# Replacements in a nanobody against bacterial thioredoxin

The target is a bacterial thioredoxin, a small redox protein, and the binder is a 124-residue nanobody. All structures and binding outcomes here are computed, and none has been tested experimentally.

Target sequence: MSKSVMFFKSKSCPNCKQVEPVFNETIKHYKDNISATTVDITEDVQKAIDNGVMSVPTLIFFKDDIEVKRLTGVVPKDKIIQVIEGL

Starting nanobody, numbered sequentially along the chain: QVQLQESGGGLVQAGGSLRLSCAASGRTSSINMMGWFRQAPGKEREFVAAISLSSGSTYDADSVKGRFAISRDNAKNTVYLQMNSLKPEDTAVYYCAATRFDGGEKEPPLVPYWGQGTQVTVSS

This is the structural model for those sequences.
Amino acid sequence: MSKSVMFFKSKSCPNCKQVEPVFNETIKHYKDNISATTVDITEDVQKAIDNGVMSVPTLIFFKDDIEVKRLTGVVPKDKIIQVIEGL
Amino acid sequence: QVQLQESGGGLVQAGGSLRLSCAASGRTSSINMMGWFRQAPGKEREFVAAISLSSGSTYDADSVKGRFAISRDNAKNTVYLQMNSLKPEDTAVYYCAATRFDGGEKEPPLVPYWGQGTQVTVSS
Repeated sequence: MSKSVMFFKSKSCPNCKQVEPVFNETIKHYKDNISATTVDITEDVQKAIDNGVMSVPTLIFFKDDIEVKRLTGVVPKDKIIQVIEGL
Repeated sequence: QVQLQESGGGLVQAGGSLRLSCAASGRTSSINMMGWFRQAPGKEREFVAAISLSSGSTYDADSVKGRFAISRDNAKNTVYLQMNSLKPEDTAVYYCAATRFDGGEKEPPLVPYWGQGTQVTVSS
């Protein structure tokens, strides 16, 4: 039972700057239960394409390497927690 | 530099089907991904489906998996969203989106090109 999340961002993304600290803080509380990967789409365009990412920020949540949820745009901390808790 | 024109929205009964189209024009060589997002009143815009224009790979949100299918017509620079088994929860404005990821910071923050949207209303 593996749980993971990918956080897609870019360098010049104002909404990413709002979400990134919230995401990082939230993930620290769950670091023994969920692994996190941050993807800068300006450095790894192919990973964004392979995951159907059309905008940033985007969070994609996986259970046993299967995508189960994605959140786009500015999302509040309690929404991120809600998704993690339901994995 | 890219214009997106949606069509095919309308009113449909629950259980019915609609097919949305999105034609891209302008500098279409500057895009390699197209897709659909939707926004219901009082909700955030959410991802529906996307297709890579280079590989043809498709990606669907869990809420529409098995009911909606995205496809493309390369000759017409057009993507389609076939929506089957429609539910009242699918009622929303559907927006076509297109983007290009080209590495570095040649572009502003990743913001897709957007169409104007087309209304889909599913009556119970």

The target site spans a helix from Val45 to Asn51, the following loop from Gly52 to Val56, a strand bearing Glu67, Lys69 and Arg70, and loops around Ser12 and Ile41. Each mutant is built on the best design so far, called the reference, and compared with it. Replaced residues are always the binder's, and the residues they contact are the target's.

## M33N and L110F

Met33 in CDR1 rests against the target's Ile49, Gly52 and Met54, while Leu110 in CDR3 meets Ile41. After both replacements, the binder is predicted to hold on more loosely than the reference does. No reliable pose emerges. A polar amide on a greasy patch or a bulky ring could be responsible.

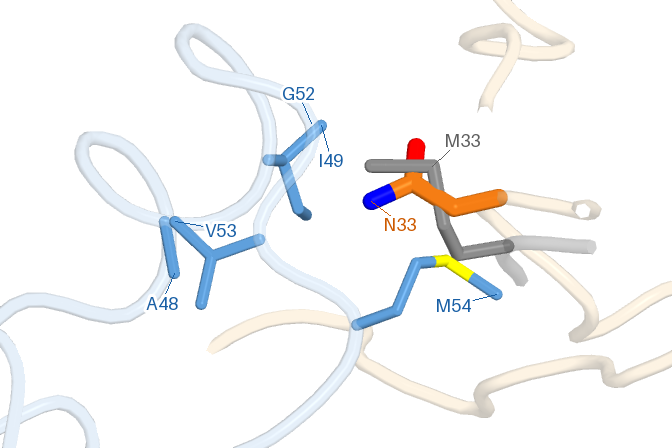
M33N near target Ile49, Gly52 and Met54, with the old side chain gray, the new one orange and target residues blue. Each close-up shows one of several predicted models, with close polar atoms joined by dashes; the text counts only contacts that most of the models share.

## P109H

Pro109 in CDR3 lies against the target's Ser12 and Cys13. Predicted binding moves in neither direction. Histidine finds no lasting partner, and binder Met33 leaves Ile49, so these contacts seem to contribute little.

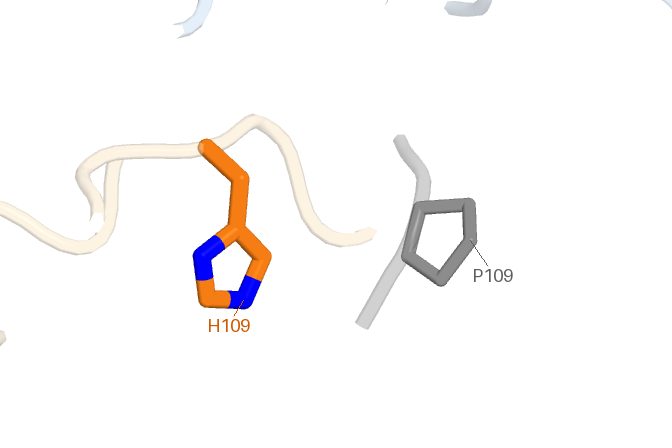
P109H, with the old binder laid onto the new pose and no target residue close enough to draw.

## M33V and Y59L

Met33 covers the target's Ile49, Gly52 and Met54. Tyr59 in CDR2 hydrogen-bonds to the backbone of Ile49 and Asp50 and lies along Asp50 to Gly52. For this mutant, predicted affinity declines, and its placement is uncertain. Valine has less reach and leucine's side chain cannot hydrogen-bond, but their effects cannot be separated.

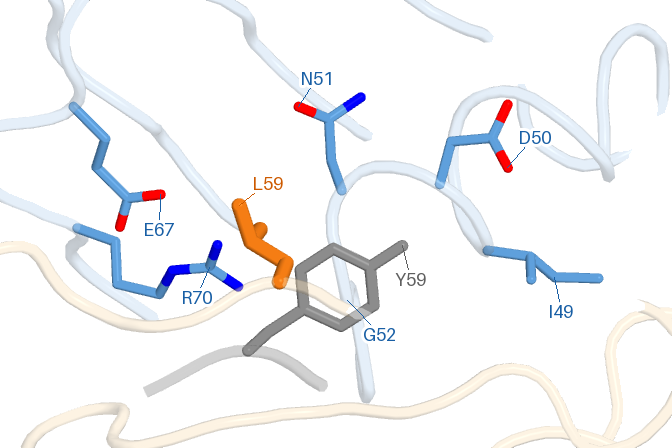
Y59L near target Ile49, Asp50, Asn51 and Gly52.

## L110M

Leu110 touches the target's Ile41. After L110M, the modelled binder holds on about as tightly as the reference does. Methionine only grazes Ser55 and Val56, yet this flexible hydrophobic chain appears to be an adequate substitute.

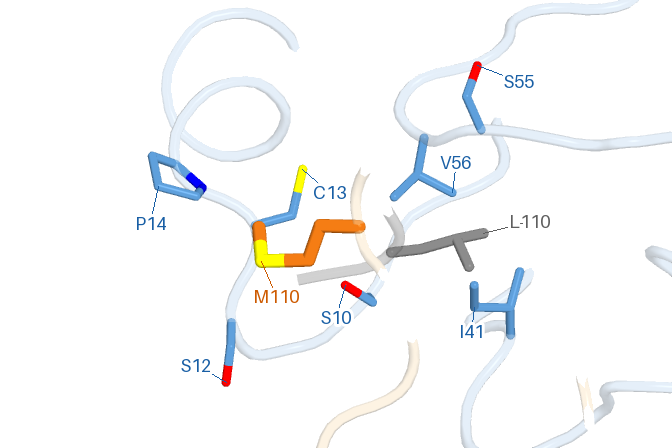
L110M near target Ile41, Ser55 and Val56.

## M33L

Met33 sits against the target's Ile49, Gly52 and Met54. With M33L alone, predicted binding goes up. Leucine keeps Gly52 and Met54 and trades Ile49 for Val53, suggesting that its compact, branched shape fits this loop better. The mutant becomes the reference.

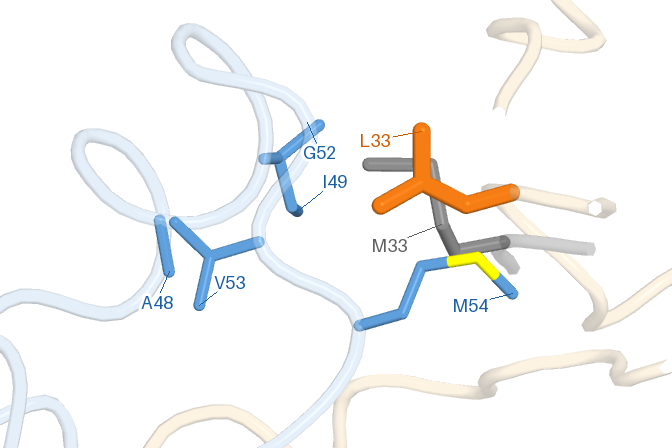
M33L near target Ile49, Gly52, Val53 and Met54.

## N32Y

Asn32 in CDR1 leans on the target's Ile49. For the N32Y mutant, computed affinity declines. Tyrosine still meets Ile49, but binder Leu33, Phe101 and Pro109 lose Val53, Ala48 and Ser10, respectively. The larger ring may nudge the binder out of position.

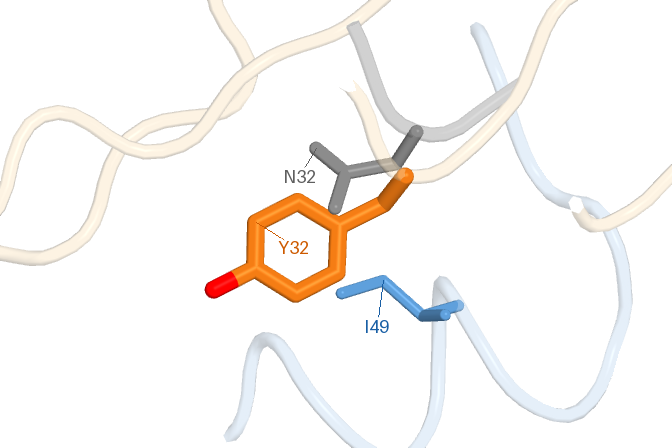
N32Y beside target Ile49.

## Y59E

Tyr59 hydrogen-bonds to the backbone of target Asp50 and touches Asn51, Gly52 and Arg70. After Y59E, the binder is expected to hold on far more loosely than the reference does. There is no trustworthy pose. Glutamate cannot donate a hydrogen bond to a backbone carbonyl, and nearby Asp50 and Glu67 on the target may repel it.

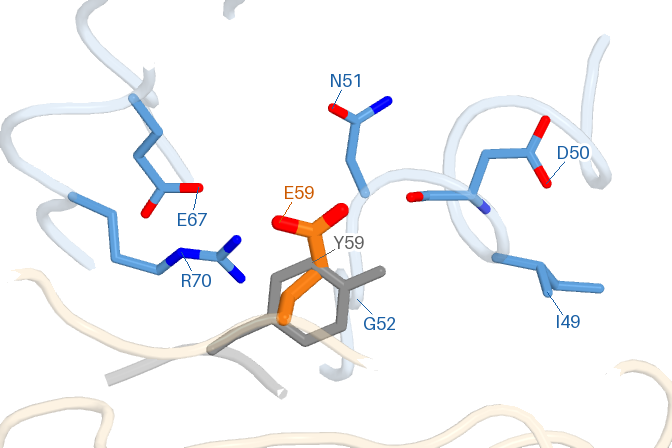
Y59E near target Asp50, Asn51, Glu67 and Arg70.

## I31L and D102N

Neither Ile31 in CDR1 nor Asp102 in CDR3 makes a lasting target contact. With both replaced, predicted binding rises. The new residues also stay clear of the target, so contacts do not explain the gain, and neither can be credited alone. Both carry forward into the new reference.

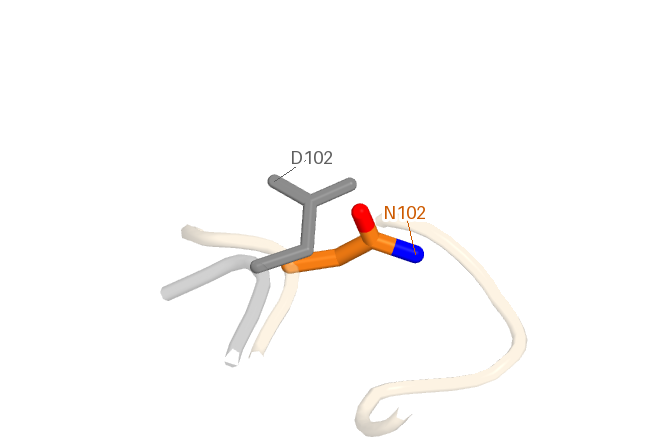
D102N, with no target residue close enough to draw.

## L110I

Leu110 now nestles against the target's Ile41, Met54 and Ser55. For the L110I mutant, predicted affinity falls. Isoleucine keeps all these partners, but binder Thr99 loses its hydrogen bond to the Met54 backbone. Branching next to the main chain, which leucine and methionine lack, may shift CDR3.

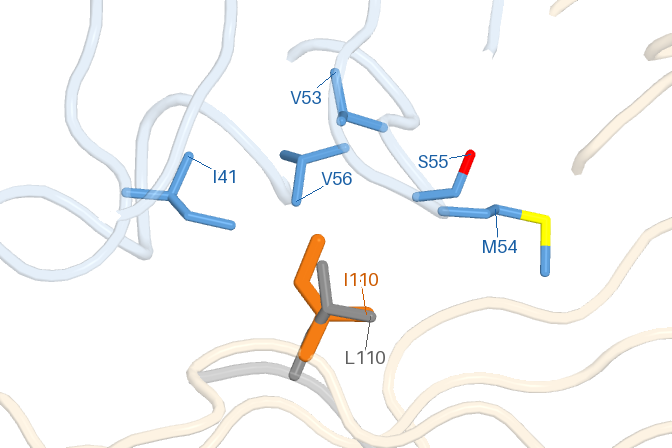
L110I near target Ile41, Met54 and Ser55.

## L33W

Leu33 fits against the target's Gly52, Val53 and Met54. After L33W, the modelled grip is far looser than that of the reference. The mutant cannot be placed with confidence, and the indole is probably too large for the space.

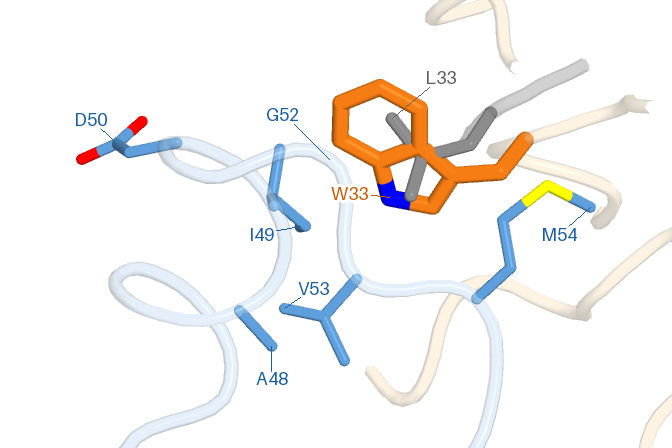
L33W near target Gly52, Val53 and Met54.

## L33M and E107Y

Leu33 contacts the target's Gly52 to Met54, and Glu107 in CDR3 hydrogen-bonds to Ser12. Together the replacements send predicted binding sharply downward. Methionine misses Val53, and tyrosine gives up the Ser12 bond and merely brushes Thr42. Binder Leu110 picks up Val53, but Thr99 loses its Met54 bond and Pro109 leaves Ser10. Undoing M33L probably accounts for part of the drop.

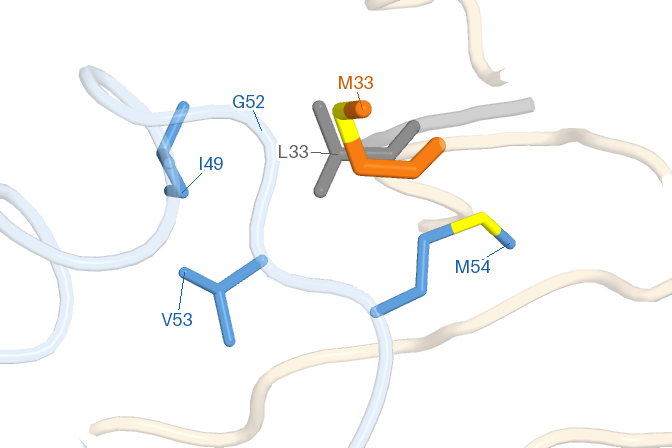
L33M near target Gly52, Val53 and Met54.

## A98F

Ala98 in CDR3 just reaches the target's Met54. For the A98F mutant, computed affinity declines. The ring gets no firmer hold on Met54 and seems to rearrange the loop. Binder Pro108 gains Ile41 and Thr42, and Pro112 gains Met54, while Thr99 loses its Met54 bond, Phe101 leaves Ala48 and Pro109 leaves Ser10.

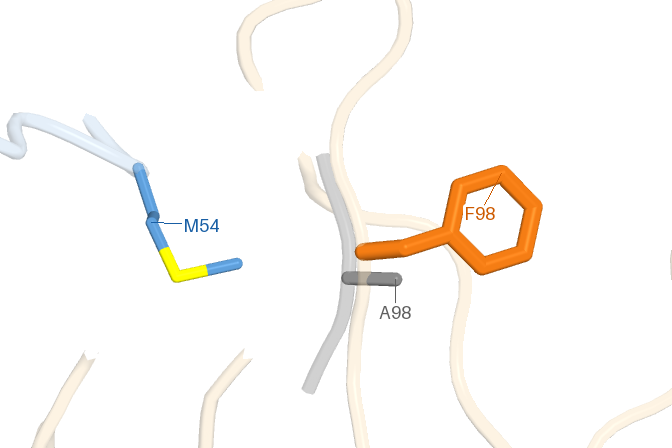
A98F beside target Met54.

## P112L

Pro112 in CDR3 has no persistent target contact in the reference. After P112L, the binder is predicted to hold on more tightly. Leucine only skims Met54 and Ser55, and binder Leu110 loses Met54, so contacts explain little. Removing proline might let the loop settle more comfortably. This mutant becomes the reference.

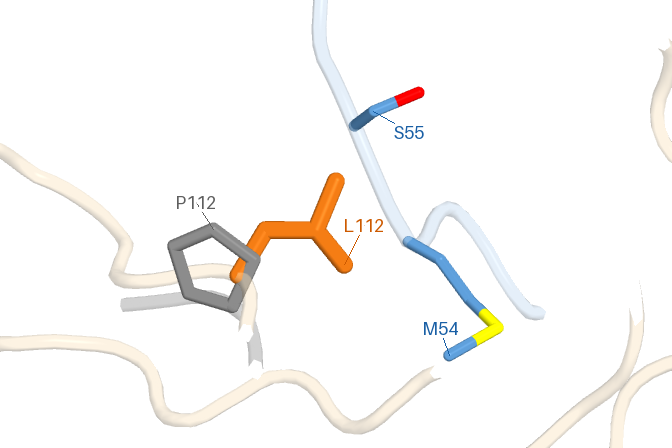
P112L near target Met54 and Ser55.

## A50P and P109Q

Ala50 in CDR2 touches the target's Met54, and Pro109 now lies on Ser10 and Ile41. Predicted binding drops steeply for the pair. Yet Pro50 adds Gly52, and Gln109 hydrogen-bonds to Ser10 and Ser12 while trading Ile41 for Thr42. These contacts do not explain the loss. Proline may strain the binder's strand at position 50, though that replacement is not tested alone.

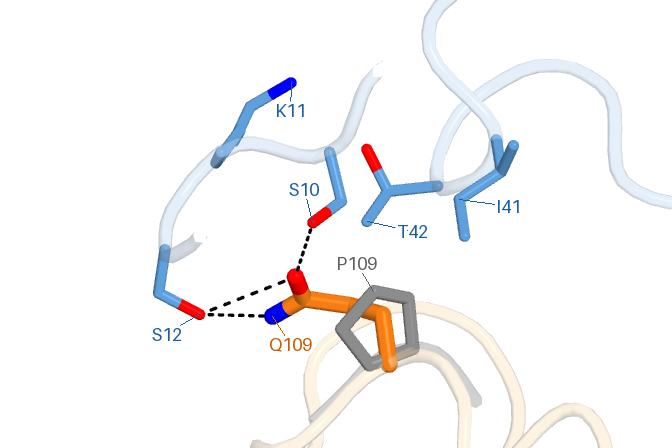
P109Q near target Ser10, Ser12, Ile41 and Thr42.

## Y59G

Tyr59 hydrogen-bonds to the backbone of target Asp50 and lies along Asp50 to Gly52. For the Y59G mutant, predicted affinity declines sharply. Glycine holds no contact, binder Asp62 loses its salt bridge to Lys69, and Thr99 lets go of Met54. New contacts with Ile49 and Ser12 do not compensate, suggesting that a side chain here helps seat the whole binder.

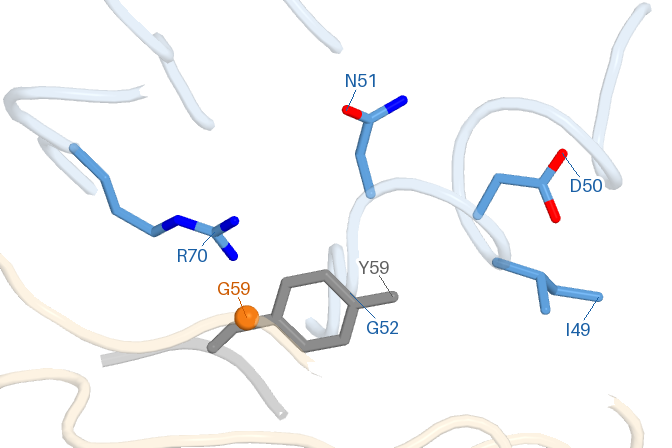
Y59G near target Asp50, Asn51 and Gly52.

## Y59R

Tyr59 again starts from its bond to the target's Asp50 backbone, alongside Asn51 and Gly52. After Y59R, the modelled binder holds on about as tightly as the reference does. Arginine keeps that bond, adds one to Asn51 and forms a salt bridge with Glu67. The nearby positive charge of target Arg70 may offset these gains. Tyrosine stays.

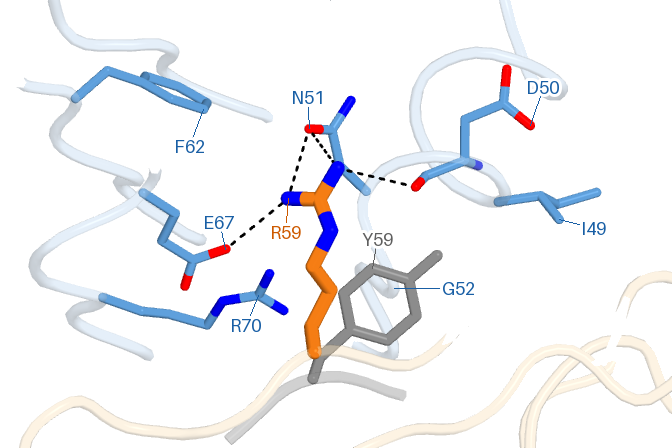
Y59R near target Asp50, Asn51, Glu67 and Arg70.

## E105I and P109E

In CDR3, Glu105 rests on the target's Thr42, and Pro109 on Ser10 and Ile41. With both replacements, predicted binding heads far downward. No dependable pose is found. Moving a negative charge along the loop while removing a proline could disturb its shape, but neither replacement is isolated.

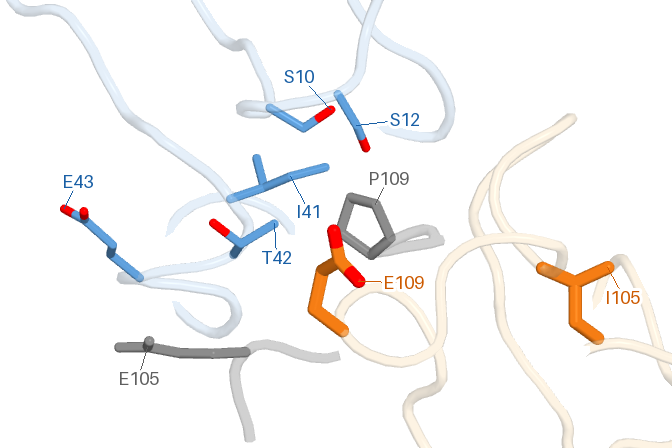
P109E and E105I near target Ser10, Ser12, Ile41, Thr42 and Glu43.

## Y59N

Tyr59 lies along the target's Asp50 to Gly52, bonded to the Asp50 backbone. For the Y59N mutant, computed affinity holds steady. Asparagine touches Asn51 and hydrogen-bonds to the Gly52 backbone. Binder Asp62 loses Lys69, while Asn32 and Leu33 gain Ile49. A backbone hydrogen bond seems to matter more here than the ring, and the reference is unchanged.

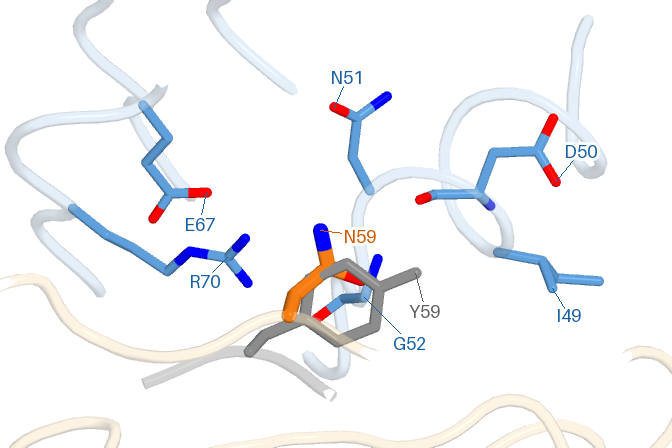
Y59N near target Asp50, Asn51 and Gly52.

## What the predictions favor

The best design carries I31L, M33L, D102N and P112L. It is predicted to bind far better than the starting nanobody, with a confidently modelled interface.

Final sequence: QVQLQESGGGLVQAGGSLRLSCAASGRTSSLNLMGWFRQAPGKEREFVAAISLSSGSTYDADSVKGRFAISRDNAKNTVYLQMNSLKPEDTAVYYCAATRFNGGEKEPPLVLYWGQGTQVTVSS

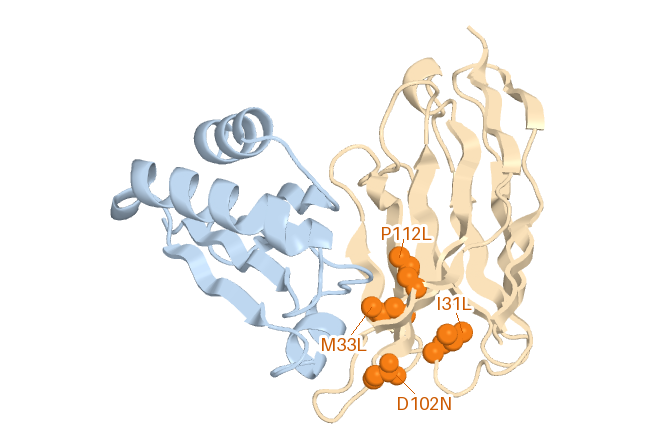
The final complex, with the target pale blue, the binder pale orange and side chains that differ from the start as orange spheres.

The predictions favor a hydrophobic cradle for the target's Met54, formed by binder Leu33, Phe37, Ala50 and Thr99. Leucine does best among the residues tried at 33. The bond from Thr99 to the Met54 backbone looks worth protecting, since every mutant seen to lose it fares worse.

At binder position 59, the models favor a side chain that can donate a hydrogen bond to the target backbone around Asp50 to Gly52: tyrosine, arginine or asparagine. Leucine or methionine suits 110, and leucine is preferred to proline at 112. Binder Phe101 covers the target's Val45, Ala48 and Ile49, while Phe47 meets Arg70, Asp62 pairs with Lys69 and Glu107 bonds to Ser12, though none of these is varied alone.

The predictions argue against large aromatics at binder positions 32, 33 and 98, isoleucine at 110, and glutamate or glycine at 59. Extra contacts do not by themselves improve predicted binding, and the fit around the target's Gly52 to Met54 loop appears to matter more.